An exposed tryptophan, in a loop beside a short stretch of β-sheet, marks the site addressed here on SoxY, a thiosulfate oxidation carrier protein from an unclassified gammaproteobacterium. The binder is a 67-residue minibinder.

Target sequence: MQRRTFLGATLAAAECALLAGAGLLKPQRALAAWPAAAFNAETLDAALRALSGGAPISDSDAIVLQAPEQAADGRTVPVDVISKIPGTRSIALLSEKNPFPALSRFELTPAVSPSLSARIKMGGTGRVVALVEADGRYYSTSRRVEVAVGGC

Starting binder: MLVRVDPYPYPGEDSRVEFEFSLKDPDEPFTVEVFRPDGRVVRVRRRKSSDPTIRIEATGGEVRIVD

Structure prediction before any mutation:
């Protein structure tokens, strides 16, 4: 009885994905890869490019990003994001002066309101960026936050 | 949901990151998946609640829903 587990069949996966039609053989999304290129990026531009896959990013006033102009403690900076962009599927937060600027990415289902609140650690005075993906397009907005005790 | 617990810029401190988001239908069961830099996926499940707000605390190596 053996279905030949087959598991070795993994090596044919690339070609099978082409032939089998994705609808019949569903890839397991639970193995979603950690997006190392984005979260290991050491500059804001590199992190944004990795998160957007190199697609253009448009500034948008439809993203409401709230953060203090001055934070007394960079170890816990409150940030609120609301996306008014229809079809928002993800919201990412970045802090320009952190050693790894990409902090988090939230992938939302239709069951979740397109908003979030977070407390982030900032490595120094700089921009906090919200990056929103909606319908395959990327939008961003940013705010400068002064951190009185940062950089350590 | 993909979340990085930032181990820097304050070495030696708890790397706690807190998030809040809201469900449109809090009566439905749901699962939050938190992807960690070490490749692990932590799944946190809430079955029912009248509170539409979900608060998640991610520290060091742990992730939990905060009631």
């Amino acid at each position: 009885m053996q279905r030949r587990t087959f598991l070795g069949a993994t090596l044919a996966a690339a070609e099978c994905a082409l032939l089998a039609g994705a609808g019949l053989l569903k890839p397991q999304r639970a193995l979603a890869a950690w997006p190392a290129a984005a979260f290991n990026a050491e500059t804001l531009d590199a992190a944004l490019r990795a998160l957007s896959g190199g697609a253009p990013i448009s500034d948008s006033d439809a993203i409401v990003l709230q953060a203090p102009e001055q934070a007394a403690d960079g170890r816990t900076v409150p940030v609120d994001v609301i996306s008014k962009i229809p079809g928002t599927r993800s919201i990412a937060l970045l802090s320009e002066k952190n050693p790894f600027p990409a902090l988090s990415r939230f992938e939302l289902t239709p069951a979740v309101s397109p908003s979030l609140s977070a407390r982030i650690k900032m490595g120094g005075t700089g921009r906090v960026v919200a990056l929103v993906e909606a319908d395959g397009r990327y939008y961003s907005t940013s705010r400068r936050v002064e951190v009185a005790v940062g950089g350590c | 949901m993909l979340v990085r617990v930032d181990p820097y810029p304050y070495p030696g401190e708890d790397s706690r990151v807190e998030f809040e988001f809201s469900l449109k239908d809090p009566d439905e069961p749901f699962t939050v998946e938190v992807f960690r830099p070490d490749g692990r996926v932590v799944r946190v499940r809430r079955r029912k609640s009248s509170d539409p707000t979900i608060r998640i605390e991610a520290t060091g190596g742990e992730v939990r829903i905060v009631d």

Every structure here is computed, and each change in binding is a prediction model's assessment of that variant's interface, not a measurement.

At the start, the binder's first strand pairs with target L103 and R105, and its second with target S113, S117 and R119. Binder F19 rests on target F106 and A118, while binder R4, F35 and P37 lie against the tryptophan, W34. Each design modifies the baseline, the best sequence so far.

The first design is M1->A + S22->T. Binder M1 lies on target F106, and S22 makes a backbone hydrogen bond to target S113. Computed binding goes up, and this becomes the baseline. Both contacts persist, and binder K24 now also touches target P110. Threonine's preference for strands may help, though the substitutions cannot be separated.

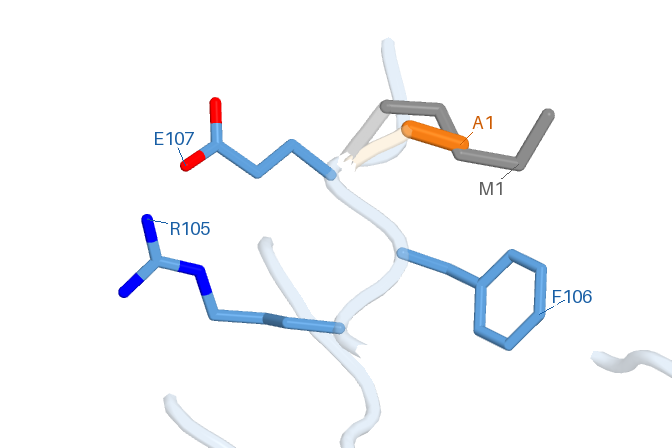
M1->A near target R105, F106 and E107, with the old side chain gray, the new one orange and the target blue. The close-ups each come from a single predicted structure, whose polar contacts are dashed; a bond that most other predictions lack is treated as absent in the text.

Next comes L2->Y + D6->Y + F21->V. Binder L2 pairs with target R105, D6 only grazes target K121, and F21 sits on target V112. The design is predicted to bind more tightly, and all three are kept. The first strand slides four residues in register, so that binder Y2, R4, Y6 and Y8 pair with target T109, E107, R105 and L103. Y6 also lies against target W34, P35 and F39 and hydrogen-bonds to E107, while V21 stays on V112. The longer pairing and the aromatic packing plausibly explain the gain.

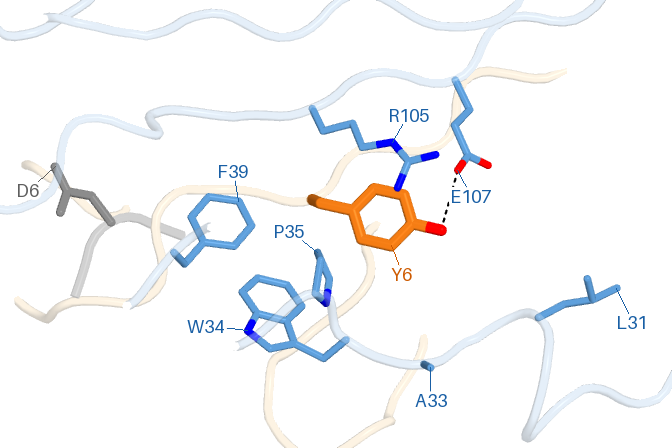
D6->Y near target W34, P35, F39, R105 and E107, with the old binder laid onto the new pose.

Y6->R + F19->Y changes the binder tyrosine in that W34 patch and the phenylalanine on target F106 and A118. The predicted effect is negative. The pose shifts, R6 retains only target F39, and Y19 leaves F106 and hydrogen-bonds to target S104. Either disturbed aromatic contact could be responsible.

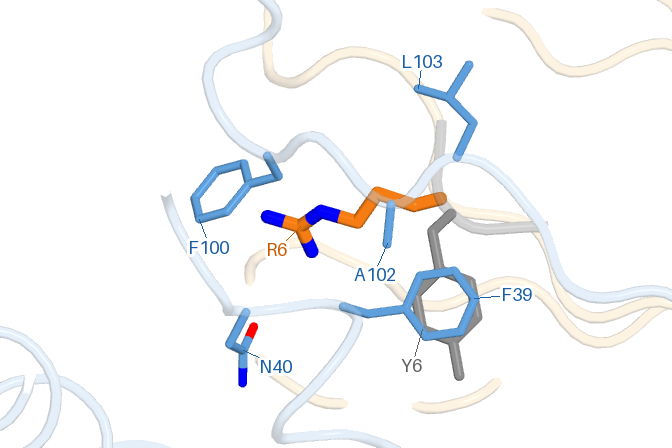
Y6->R near target F39, F100 and L103, with the old binder laid onto the new pose.

In P9->M + F19->N, the binder proline starts on target W34 and F39, and F19 on F106 and A118. Computed binding falls sharply. M9 finds no stable partner, and N19 keeps only F106. A small polar amide is probably a poor cover for this nonpolar surface, and the loop may also miss proline's rigidity.

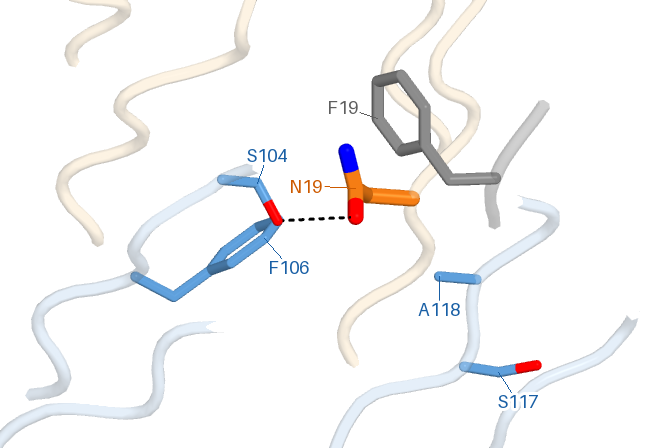
F19->N near target S104, F106, S117 and A118.

F35->V + I56->V involves one binder residue that brushes target A32 and W34 and another with no lasting target contact. It comes out ahead in the prediction and becomes the baseline. V35 settles against A32 and W34, while V56 stays off the interface. A compact side chain may fit better beside the tryptophan, although an effect of V56 on the fold cannot be excluded.

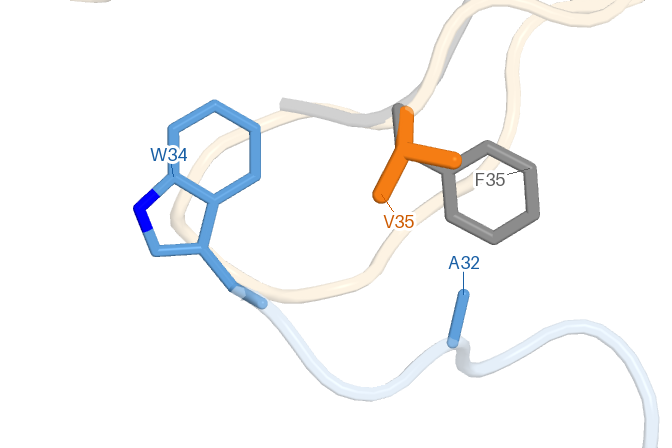
F35->V beside target A32 and W34.

The next design is R4->K + F19->L + G39->L. Binder R4 pairs with target E107, F19 covers target F106 and A118, and G39 makes a backbone hydrogen bond to target A32. Predicted binding is much weaker. K4 preserves its contacts, but L19 trades A118 for L116, and L39 loses the hydrogen bond and touches target A33 and W34 instead. Glycine may be what lets the backbones approach so closely.

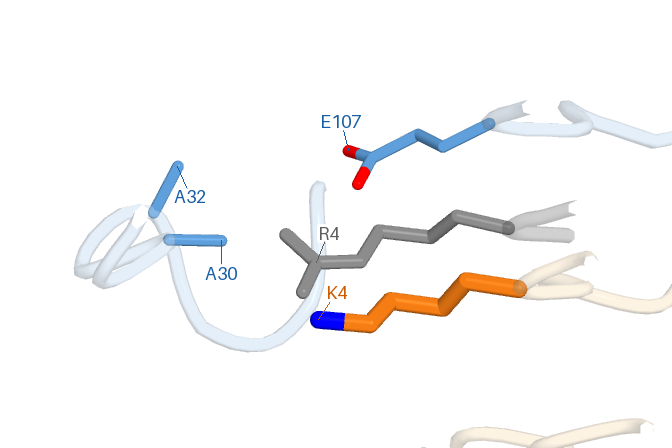
R4->K near target A30, A32 and E107.

Y10->H + F19->L pairs the same leucine with a change to binder Y10, which lies on target F39 and F100 and hydrogen-bonds to N40 and the F39 backbone. Computed binding goes down. H10 keeps the backbone bond and F100, L19 touches only F106, and binder D14 loses its salt bridge to target K121. Both smaller side chains appear to cover less of the target.

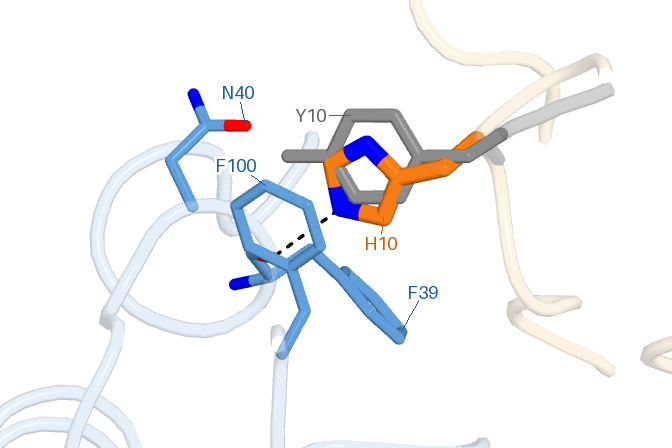
Y10->H near target F39, N40 and F100.

With V5->L + D14->K + K24->G, binder V5 starts on target F106, D14 on K121, and K24 along the target loop from P110 to S113, hydrogen-bonded to its backbone. The design comes out behind in the prediction. L5 still touches F106, but K14 and G24 lose steady contact. Facing one lysine with another is likely unfavorable, and glycine has no side chain to lay along the loop.

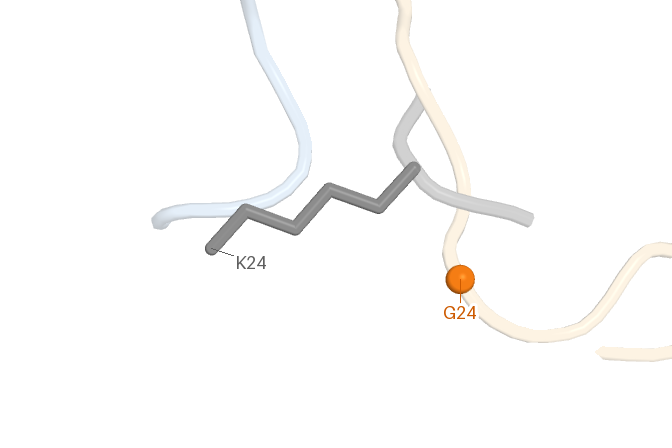
K24->G, with the old binder laid onto the new pose and no target residue close enough to be drawn.

F19->V + E28->K alters the binder ring on target F106 and A118, plus a loop glutamate that skims target A111. It is predicted to bind more weakly. V19 reaches F106, L116 and A118, K28 has no steady contact, and binder D14 loses its salt bridge. Valine may touch the same surface without filling it as a ring does.

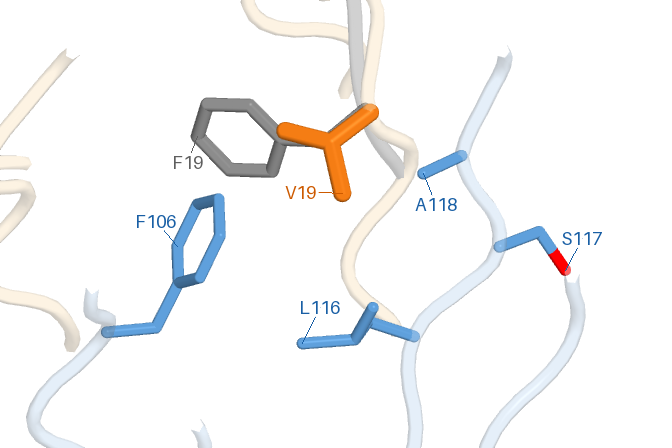
F19->V near target F106, L116, S117 and A118.

In Y10->F + V21->A + T22->V, binder Y10 begins with its packing and hydrogen bonds around target F39 and N40, V21 on target V112, and T22 paired with S113. The predicted effect is negative. F10 still packs but makes no hydrogen bonds, A21 hardly reaches V112, and V22 remains paired. Either the missing hydroxyl at 10 or the thinner packing at 21 could matter.

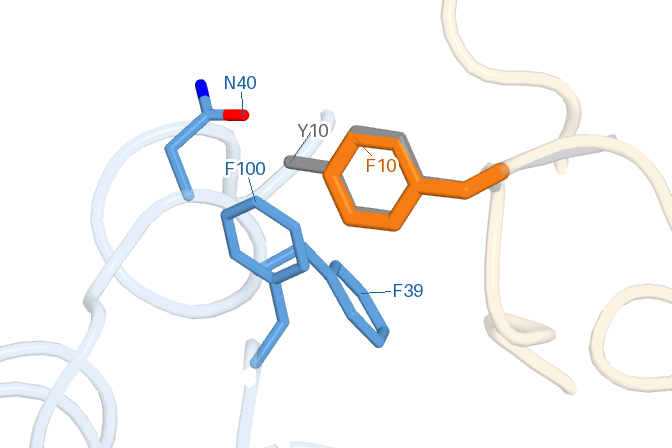
Y10->F near target F39, N40 and F100.

F19->M + K24->F + V35->W changes the binder's contacts with target F106 and A118, the P110 loop, and A32 and W34, respectively. Computed binding drops steeply. M19 loses A118, F24 holds only A111, and W35 touches A33 instead of its former partners. Binder E18 and E20 also lose their backbone bonds to target R119 and S117, suggesting that the new shapes lever the second strand away.

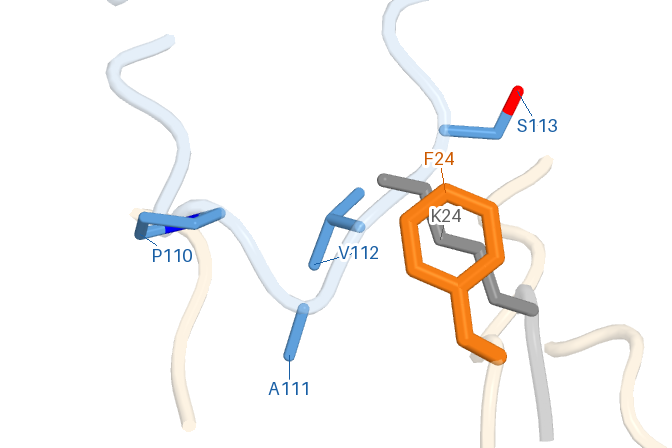
K24->F beside target P110, A111, V112 and S113.

Y6->Q + K24->I replaces the binder tyrosine in the target's W34 patch and the lysine along its P110 loop. Predicted binding weakens. Q6 keeps most of its neighbors and adds hydrogen bonds to target A33 and R105, but loses E107. I24 loses P110 and S113, and binder P7 and P9 leave W34. The new polar contacts apparently do not make up for these losses.

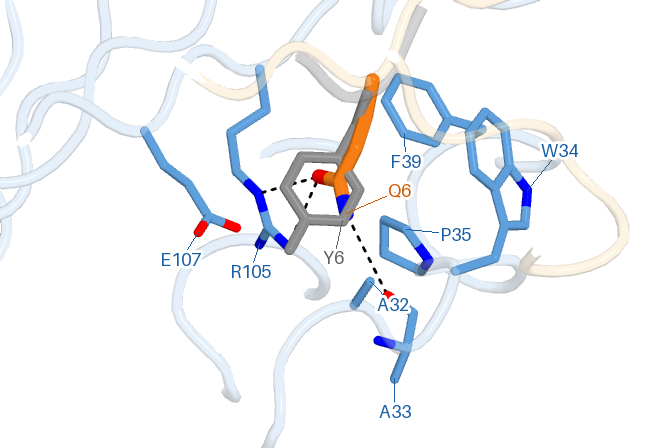
Y6->Q among target A33, W34, P35, F39, R105 and E107.

D14->V + T22->S takes the binder aspartate that meets target K121 and the threonine paired with target S113. It comes out behind in the prediction. V14 has no stable contact, while S22 stays paired and binder K24 slips off target P110. The lost salt bridge or serine's weaker strand preference could account for it.

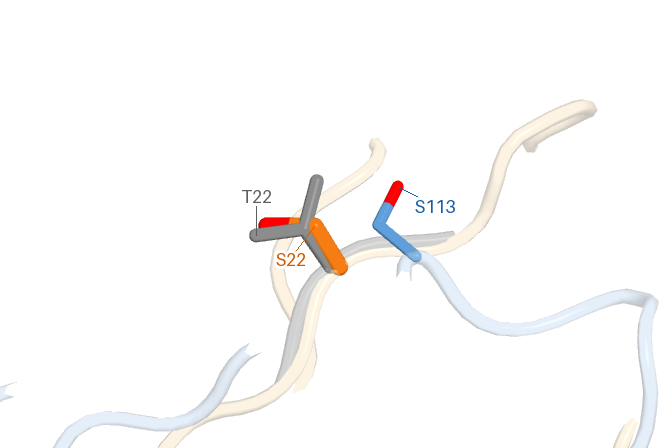
T22->S beside target S113.

Y10->F + V17->A revisits the binder tyrosine at target F39, N40 and F100, along with a valine that just reaches target F106. Computed binding is essentially unchanged, and the baseline stays. F10 packs on F39 and F100 without hydrogen bonds, and A17 loses contact. The hydroxyl thus seems dispensable, which points to V21->A or T22->V as the earlier liability.

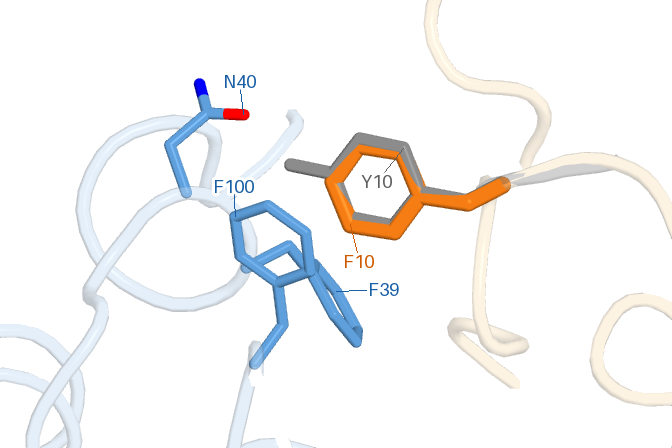
Y10->F with target F39, N40 and F100.

In A1->L + P9->V, binder A1 lightly touches target T109 and A111, and P9 lies on target W34 and F39. The design is predicted to bind more weakly. L1 packs on A111, but V9 loses contact, binder P7 leaves W34, and Y10 exchanges its hydrogen bonds for one to target N98. Proline may be holding this binder loop in shape.

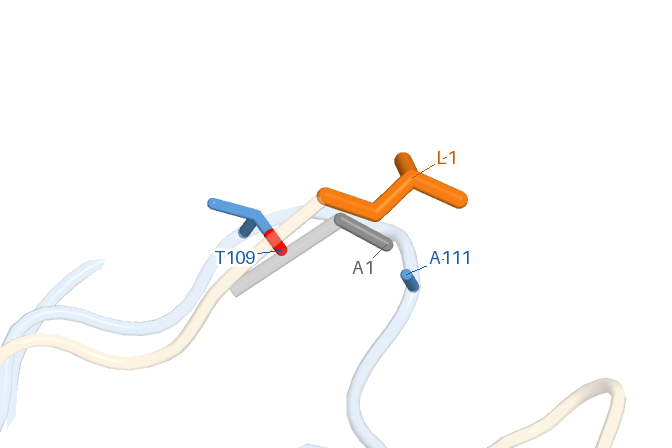
A1->L near target T109 and A111.

P9->F + V21->W changes that proline on target W34 and F39 together with the binder valine on target V112. The predicted effect is strongly negative. F9 finds no partner, and binder Y10 loses its hydrogen bonds. W21 reaches target F106 and L116 as well as V112, so wider contact is no guarantee of improvement. Crowding and a disturbed loop are both possible causes.

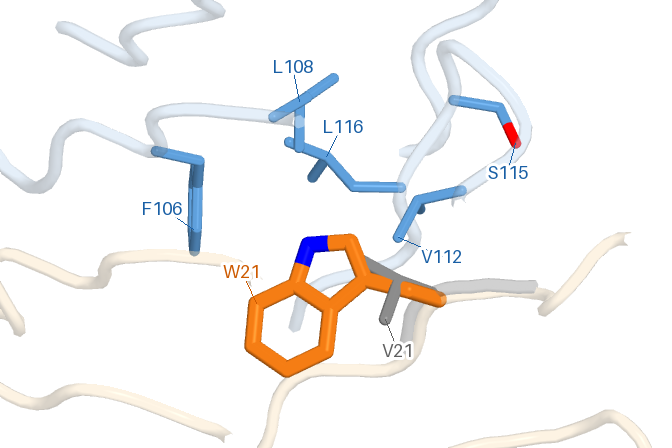
V21->W near target F106, L108, V112 and L116.

Next is Y8->R + D67->N. Binder Y8 lies on target F100 and L103 and pairs with the latter, while D67 makes no steady contact. Computed binding goes up, and both substitutions are adopted. R8 keeps those contacts and adds packing on target F39 and a hydrogen bond to its backbone. Binder R4 gains a salt bridge to target E107, Y10 moves to target P99 and K121, and P9 loses its contacts. Arginine's long stem and hydrogen-bonding tip probably suit this spot, though N67 is not tested separately.

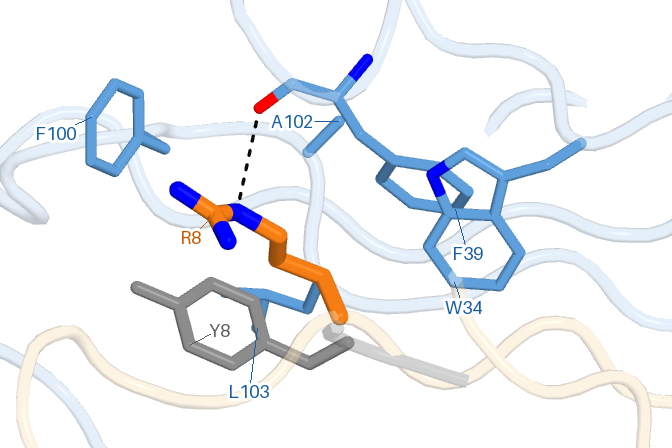
Y8->R among target W34, F39, F100 and L103.

R36->L + R40->T concerns two binder arginines that only skim target W34 and L31, respectively. Predicted binding is about level, and neither is kept. L36 remains marginal and T40 makes no steady contact, consistent with peripheral positions.

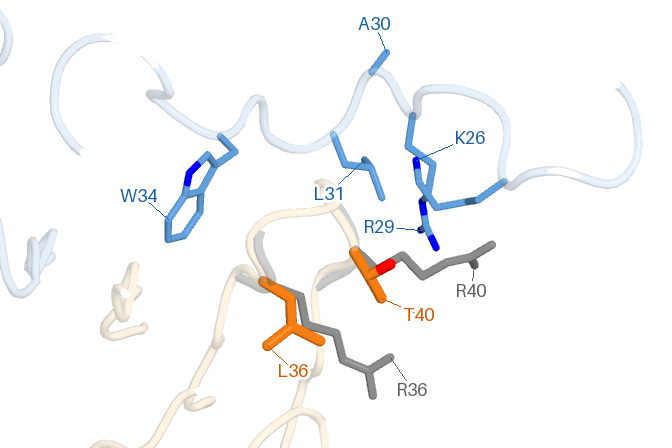
R36->L + R40->T near target R29, A30, L31 and W34.

In R4->A + E13->Q + L23->V, binder R4 and E13 form salt bridges with target E107 and K121, and L23 grazes target A111 to S113. The design comes out behind in the prediction. A4 keeps only its backbone pairing, Q13 loses contact, and V23 remains marginal. Binder P11 also leaves target P99 and F100. Losing the charge pairs is the likeliest reason.

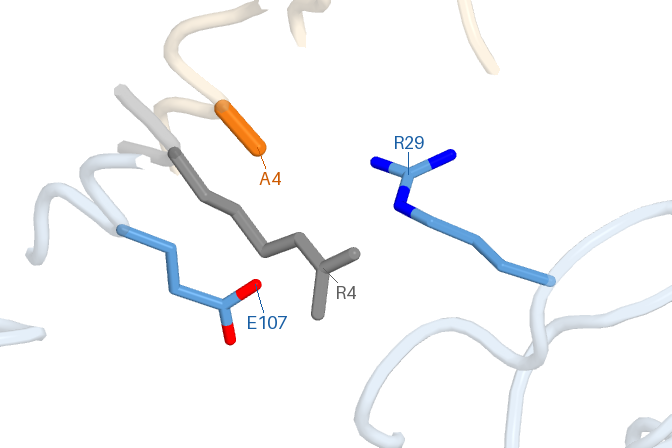
R4->A near target R29 and E107.

The best design overall is the Y8->R + D67->N baseline, which also carries M1->A + L2->Y + D6->Y + F21->V + S22->T + F35->V + I56->V. It is predicted to bind much more tightly than the start, with a confidently modelled interface.

Final binder: AYVRVYPRPYPGEDSRVEFEVTLKDPDEPFTVEVVRPDGRVVRVRRRKSSDPTIRVEATGGEVRIVN

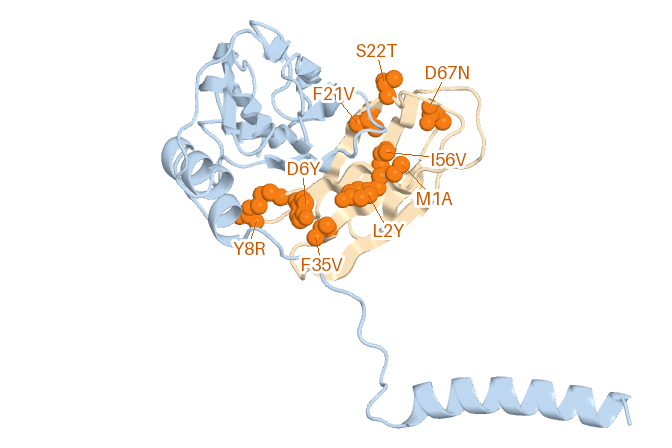
The final complex, with the target pale blue, the binder pale orange and the side chains that differ from the start as orange spheres.

The predictions favor a binder that pairs with both target strands, using positions 2 to 8 along target T109 to L103, and 18 to 22 along R119 to S113. Around target W34 and F39, they favor tyrosine at binder 6, arginine at 8, a compact valine at 35 and glycine at 39. Target F106 and A118 suit phenylalanine at binder 19, V112 suits valine at 21, and the P110 loop suits lysine at 24. Charge is best matched with arginine at binder 4 for target E107 and an acidic residue at 13 or 14 for target K121.

Since substitutions came in groups, these preferences are inferences. Still, every design that replaces binder Y6, P9, F19 or K24 is predicted to bind more weakly, as are those with tryptophan at 21 or 35 or with the acids facing K121 removed. Binder positions 17, 36 and 40, and the hydroxyl of Y10, appear to offer more freedom.